# Nanobody replacements against a GDSL-type esterase/lipase

The target is a GDSL-type esterase/lipase family protein from Priestia aryabhattai.

Target sequence: MLERIHKESPNTKVYIQSVLPVNNKKCGDAVDNKDVIALNNYLERLAKKHNDSYIDLYSKVSTHNQLKSNFTVDGLHLKGQGYAIWRQEVQSYVNK

Starting nanobody, numbered sequentially: QVQLQESGGGLVQAGGSLRLSCTVSGRIDSLSLMGWFRQAAGKGREFVAAMLWSDGSAYHTDSVKGRFTISKDSAKNTMYLQMNSLKPEDTAVYYCAHVDLSGRILLLFSDFNWGQGTQVTVSS

Modelled complex:
């Protein structure tokens, strides 16, 4: 589920979130999580460069560099429990 | 919503060069992340390079660093991948990708906008 974010003045805080891992047991070789880690390292550097916040969701939903099995049916998309974790983490950053 | 069209693929001998283009129809916002991925036969998509549209800051994965260069022409709404010193292991379908970082709360690969792909084949 995507939340609409309205673009405001240059003083508006921007949050950059990590790309989530996949579960390869469920989705096969569609994505290599090594590449997700590399992309996330780049996104974290972008957040620093632009004085934005970086939200490390990857670490909250993964185990052994795989999306937790109980958070996904197809290995790619989050299901209910996974969305609950995501909402909790995002809310903690926005409320600060 | 953006649409992406890759071009510039082809057959090339090892050690050769190609330049891929990705033309974007639609609006590219300042927090747009553009990227190149590739998929060899029987494998998943592999991240190659990414660039923030607003300032052109770029990242290249270690397997291509020093050989591939991502760039843009903002007037033409076009992203490029210059590929030098090509190797047979670079053989793949190359996809351009786009995601708007400013409007995203959750980033999945399924949320990226993908092109149709262009084949690069490097013969030994």
């Amino acid at each position: 589920m995507l939340e609409r974010i309205h673009k405001e003045s240059p003083n508006t805080k921007v949050y950059i979130q990590s790309v989530l891992p996949v579960n390869n047991k469920k989705c096969g070789d569609a994505v290599d999580n090594k590449d997700v880690i590399a992309l996330n390292n780049y996104l974290e550097r972008l957040a620093k460069k632009h004085n934005d916040s970086y939200i490390d969701l990857y670490s909250k939903v993964s185990t052994h560099n795989q999306l937790k099995s109980n958070f996904t049916v197809d290995g790619l998309h989050l299901k209910g429990q996974g969305y609950a974790i995501w909402r909790q983490e995002v809310q903690s950053y926005v409320n600060k | 919503q953006v649409q992406l069209q890759e071009s510039g693929g082809g057959l090339v001998q090892a050690g050769g060069s190609l330049r891929l283009s990705c033309t974007v129809s639609g609006r590219i916002d300042s927090l747009s992340l553009m990227g190149w991925f590739r998929q060899a036969a029987g494998k998943g998509r592999e991240f190659v390079a990414a660039m923030l549209w607003s300032d052109g800051s770029a990242y290249h994965t270690d397997s291509v660093k020093g050989r591939f260069t991502i760039s843009k022409d903002s007037a033409k709404n076009t992203m490029y991948l210059q590929m030098n010193s090509l190797k047979p292991e670079d053989t793949a379908v190359y996809y351009c990708a786009h995601v708007d970082l400013s409007g995203r709360i959750l980033l999945l690969f399924s949320d990226f906008n993908w092109g149709q792909g262009t084949q690069v084949t490097v013969s030994s």

All structures and binding effects here are computed predictions, not measurements.

## Trial 1: L101->G

Problem: What happens when L101->G removes a side chain from the nanobody's CDR3?

Solution: The replacement is predicted to impair binding. Leucine packs against target helix residue L43, whereas the glycine variant has no reliable pose. Lost hydrophobic contact and added flexibility may both contribute.

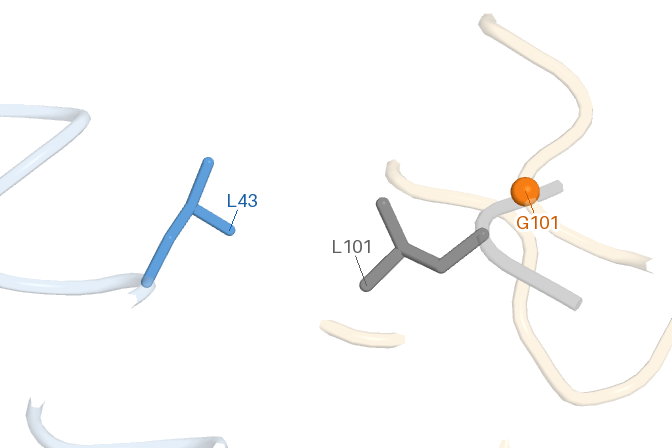
L101->G beside target L43, with the old side chain gray, the new one orange and target residues blue. Here and below, any dashes link polar atoms that lie close in one sampled model; the discussion ignores those that don't recur across predictions.

## Trial 2: S57->R

Problem: How does CDR2 respond to S57->R?

Solution: A large loss is predicted. S57 makes a backbone hydrogen bond with target Y42, but the variant cannot be placed confidently. Arginine may be too long, or too positive, beside target R45 and K49.

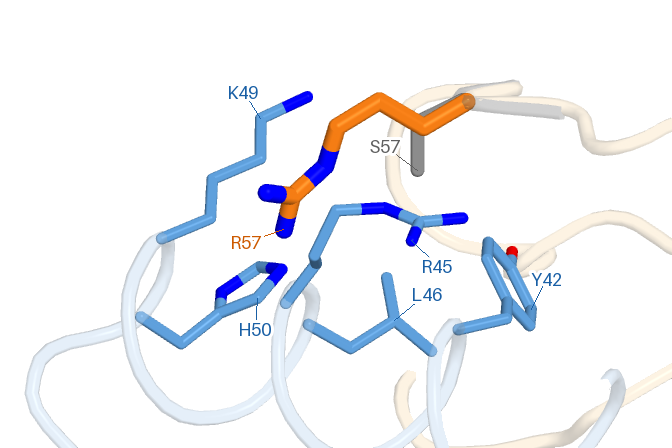
S57->R laid onto the earlier design's pose, near target Y42, R45 and K49.

## Trial 3: Y59->F

Problem: Does removing a CDR2 hydroxyl through Y59->F matter?

Solution: The predicted effect is negative. Tyrosine packs against target Y42 and R45, phenylalanine against A38 and Y42. Binder L106 also loses target L20 and L78, so the cost may arise away from the replacement.

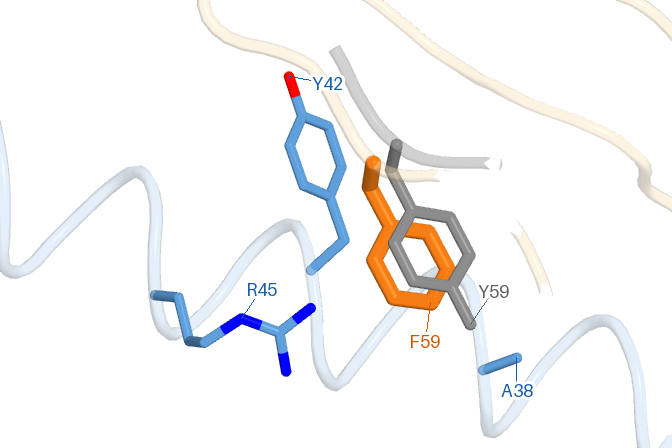
Y59->F with target A38, Y42 and R45.

## Trial 4: D55->T

Problem: What follows when D55->T removes a charge from CDR2?

Solution: Binding is predicted to suffer. Aspartate forms a salt bridge with target K49, which neutral threonine cannot do. That may explain why the variant's pose is uncertain.

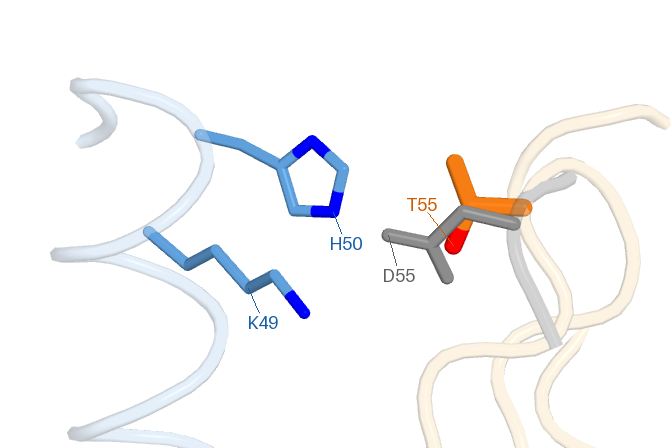
D55->T near target K49 and H50.

## Trial 5: S54->E

Problem: What does adding a charge to CDR2 with S54->E do?

Solution: It brings a predicted loss. Serine has no persistent target contact here, and the glutamate variant lacks a dependable pose, so contacts leave the result unexplained.

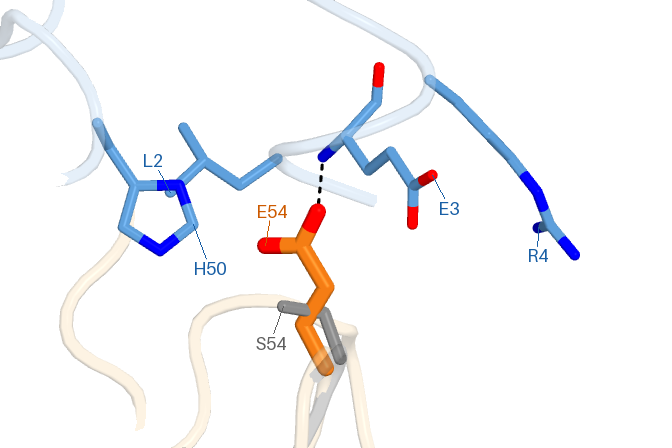
S54->E near target L2, E3, R4 and H50.

## Trial 6: L106->S

Problem: How does a small polar residue fare in CDR3 with L106->S?

Solution: Predicted binding is essentially unchanged. Leucine touches target L20, L78, Y83 and W86, while serine keeps only W86. Binder F47 also loses target A38, and binder Y59 loses target R45. Leucine's broad packing apparently brings little net benefit.

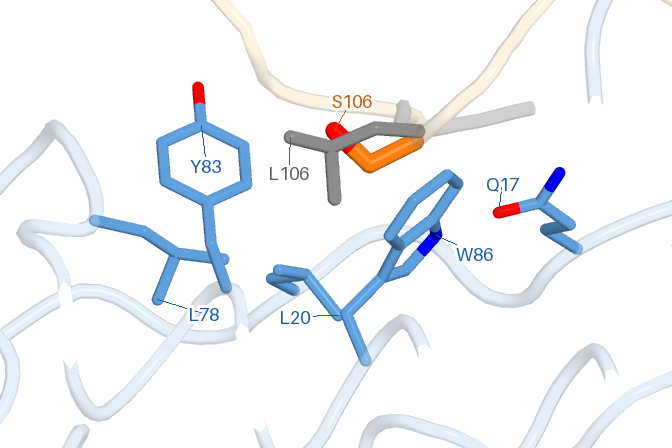
L106->S among target L20, L78, Y83 and W86.

## Trial 7: A50->M

Problem: What comes of lengthening a CDR2 side chain with A50->M?

Solution: The predicted effect is negative. Alanine rests against target Y42, and methionine yields no trustworthy pose. There may be room for only a small side chain against this helix.

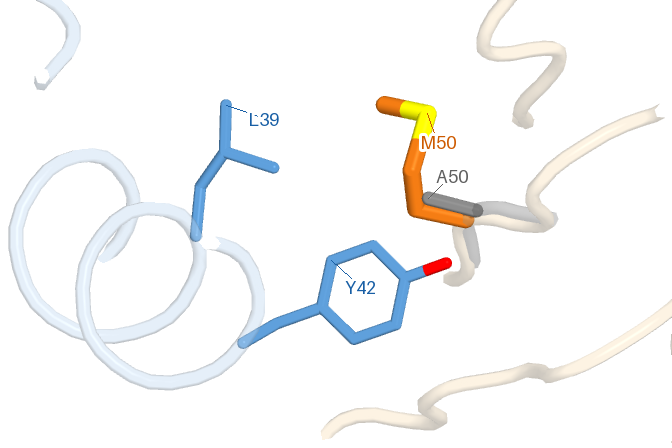
A50->M beside target L39 and Y42.

## Trial 8: F109->I

Problem: What happens when F109->I trades a CDR3 ring for a branched side chain?

Solution: A large gain is predicted, and this becomes the baseline. Both residues pack against target V19 and V31, but their neighbors rearrange. The backbone hydrogen bond to target Q17 passes from binder R104 to G103, and the hydrogen bond to target H77 from binder S110 to D111. Binder L107 gains packing against target Q17, while binder Y59 loses target R45. The smaller isoleucine may let the loop settle better while preserving hydrophobic contact.

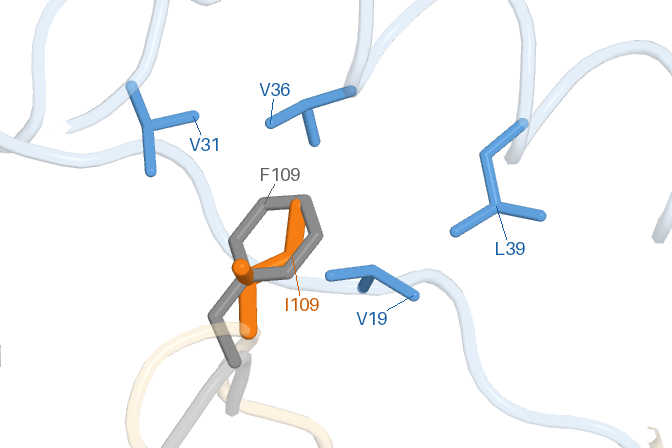
F109->I with target V19, V31, V36 and L39.

## Trial 9: S102->T

Problem: With I109 in place, what does an extra methyl group from S102->T do in CDR3?

Solution: It is predicted to impair binding. Neither residue contacts the target consistently, but binder S110 loses its packing against target L76. Branching near the backbone might disturb the loop.

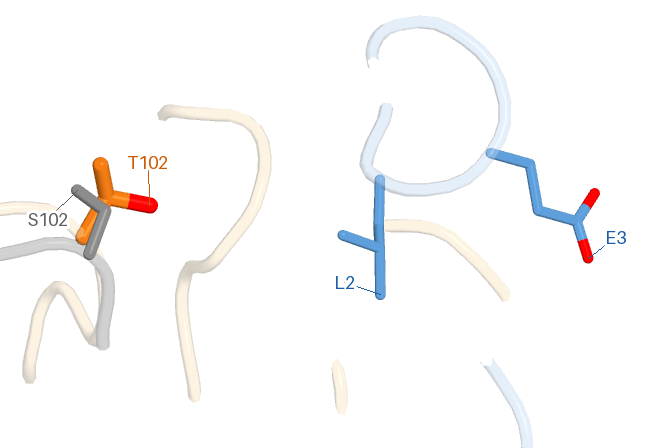
S102->T near target L2 and E3.

## Trial 10: S102->D

Problem: How does S102->D compare with the baseline?

Solution: The predicted effect is neutral, so serine stays. Aspartate likewise makes no lasting target contact. Its tolerance suggests that shape matters more than charge at this position.

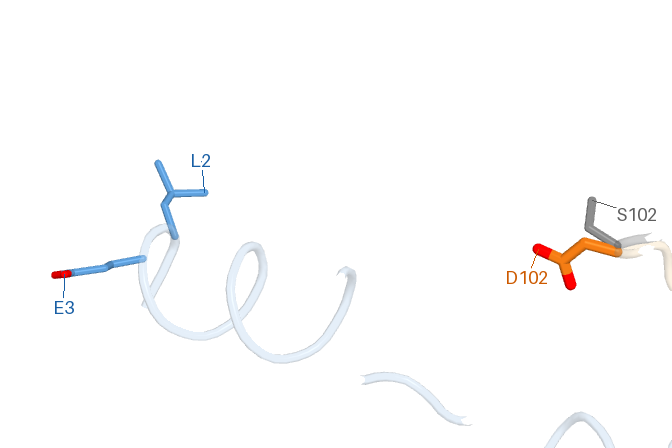
S102->D near target L2 and E3.

## Trial 11: D29->T

Problem: Does removing a CDR1 charge with D29->T make a difference?

Solution: No appreciable change is predicted. Neither side chain engages the target steadily. Binder L107 picks up target S18 without evident benefit, and the baseline stands.

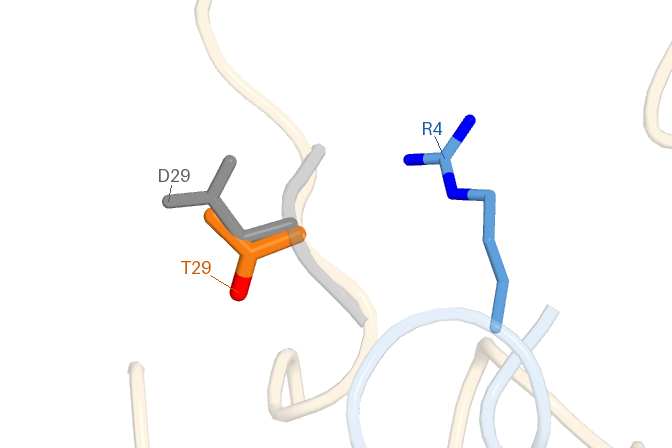
D29->T near target R4.

## Trial 12: I105->M

Problem: What does the more flexible side chain of I105->M bring to CDR3?

Solution: Predicted binding stays about level, and isoleucine remains. Both residues make a backbone hydrogen bond with target Q17, which need not depend on the side chain. Binder F47 loses target A38 at no apparent cost.

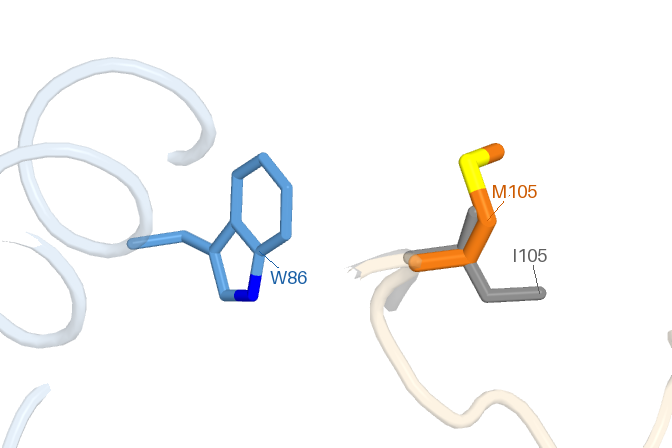
I105->M beside target W86.

## Trial 13: D55->Y

Problem: How does an aromatic ring fare in CDR2 with D55->Y?

Solution: The predicted effect is strongly negative. In this baseline, aspartate forms a salt bridge with target K49 and a hydrogen bond with H50. Tyrosine, like threonine, leaves the pose uncertain. Both remove the charge, and tyrosine's bulk may add a further penalty.

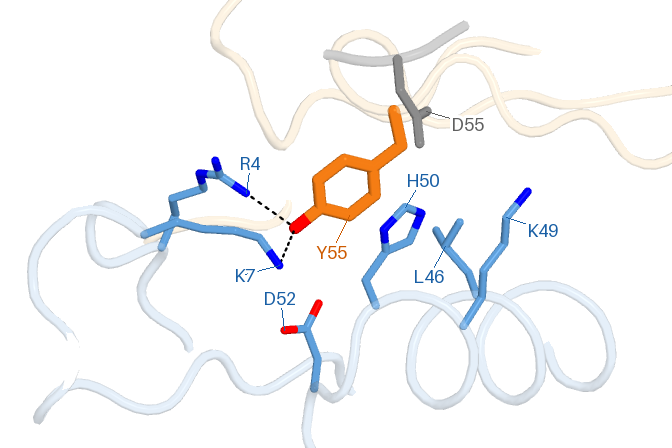
D55->Y near target L46, K49 and H50.

## Trial 14: L101->F

Problem: What happens when L101->F enlarges this CDR3 side chain?

Solution: The replacement is predicted to impair binding severely. Phenylalanine still packs against target L43, but binder G103 and D111 lose their hydrogen bonds to target Q17 and H77, and binder S110 loses target L76. The ring may displace the loop. Together with the glycine result, this suggests a preference for intermediate size.

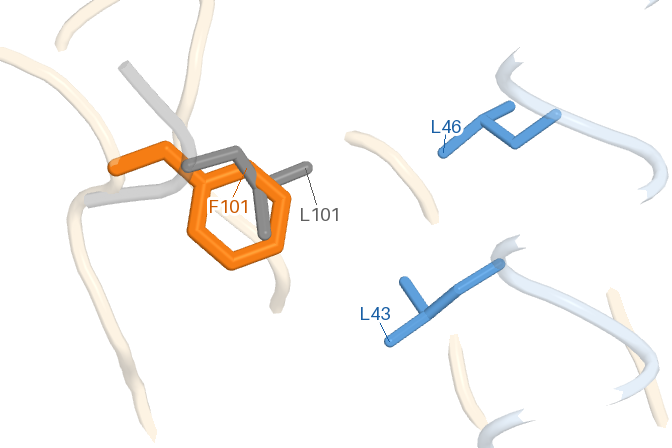
L101->F beside target L43 and L46.

## Trial 15: L106->P

Problem: What follows when L106->P constrains the CDR3 backbone?

Solution: It is predicted to improve binding, and joins I109 in the baseline. Proline keeps leucine's contacts with target L78, Y83 and W86 but gives up L20. Binder L33 gains packing against target L43 and binder S110 regains its hydrogen bond to target H77, while binder F47 loses target A38. Since serine was tolerated earlier, bulk seems dispensable here, and proline may help by holding the loop in a suitable shape.

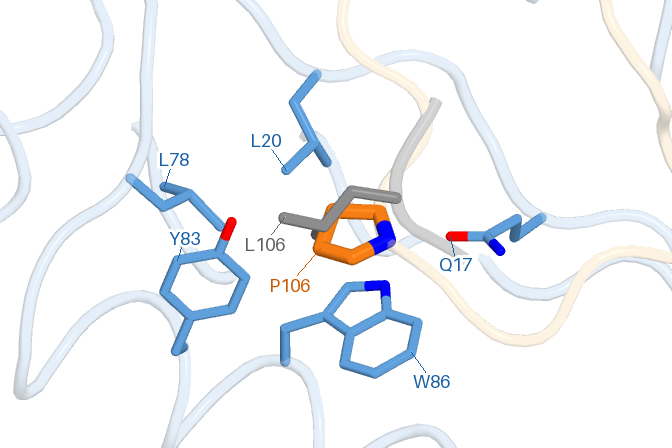
L106->P among target L20, L78, Y83 and W86.

## Trial 16: Y59->G

Problem: What does removing the whole side chain with Y59->G do in CDR2?

Solution: The predicted effect is neutral, so tyrosine stays. It packs against target A38 and Y42, whereas glycine only grazes Y42 and R45. Binder F47 regains target A38, and binder S110 loses its hydrogen bond to target H77. Binder E46 now touches target D35, bringing like charges together. The contacts do not explain why glycine is tolerated when phenylalanine, on an earlier baseline, is not.

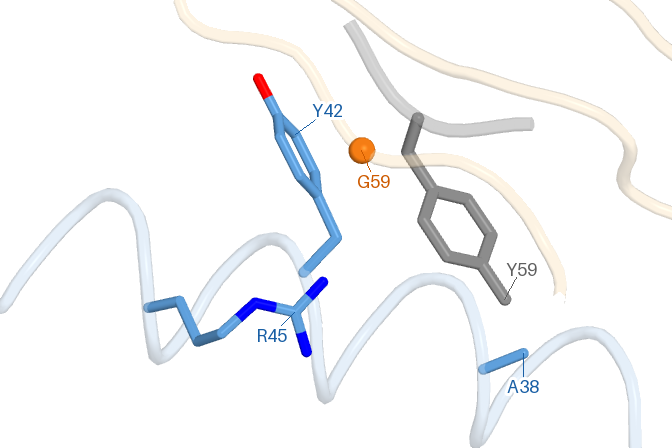
Y59->G with target A38, Y42 and R45.

## The resulting design

The best design overall carries L106->P/F109->I, with a confidently modelled interface and a large predicted gain over the start.

Final sequence: QVQLQESGGGLVQAGGSLRLSCTVSGRIDSLSLMGWFRQAAGKGREFVAAMLWSDGSAYHTDSVKGRFTISKDSAKNTMYLQMNSLKPEDTAVYYCAHVDLSGRIPLLISDFNWGQGTQVTVSS

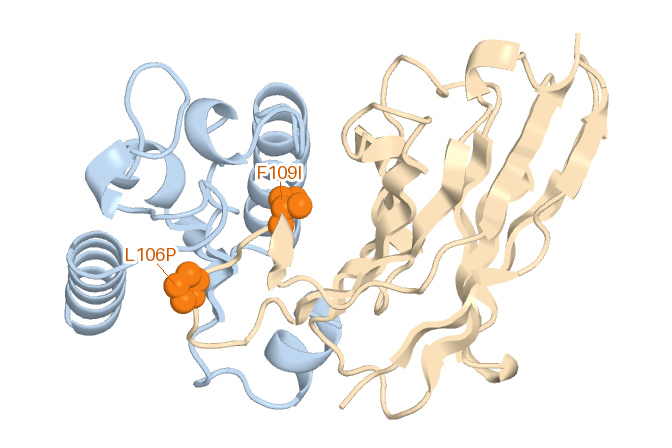
The final complex, with the target pale blue, the binder pale orange and the L106->P/F109->I side chains as orange spheres.

## What this target wants

The predictions favor a largely hydrophobic CDR3 with carefully sized side chains: proline at 106 against target L78, Y83 and W86, isoleucine at 109 against V19 and V31, and leucine at 101 against L43. Binder L107, L108 and F112, untested here, extend this packing over target V19, L20 and L39. Hydrogen bonds link the loop to target Q17, L20 and H77.

Along the target helix bearing Y42, they favor small binder residues at 50 and 57, and aspartate at 55 to pair with target K49. Binder L33, L52 and framework F47 also pack against this helix, though none is varied.

In the binder, the predictions argue against neutralizing D55, enlarging A50, or placing arginine at 57, glutamate at 54, threonine at 102, phenylalanine at 59, or either glycine or phenylalanine at 101. Positions 29 and 105 tolerate the replacements tried. Throughout, the fit of the whole CDR3 loop appears to matter more than how much any one side chain touches.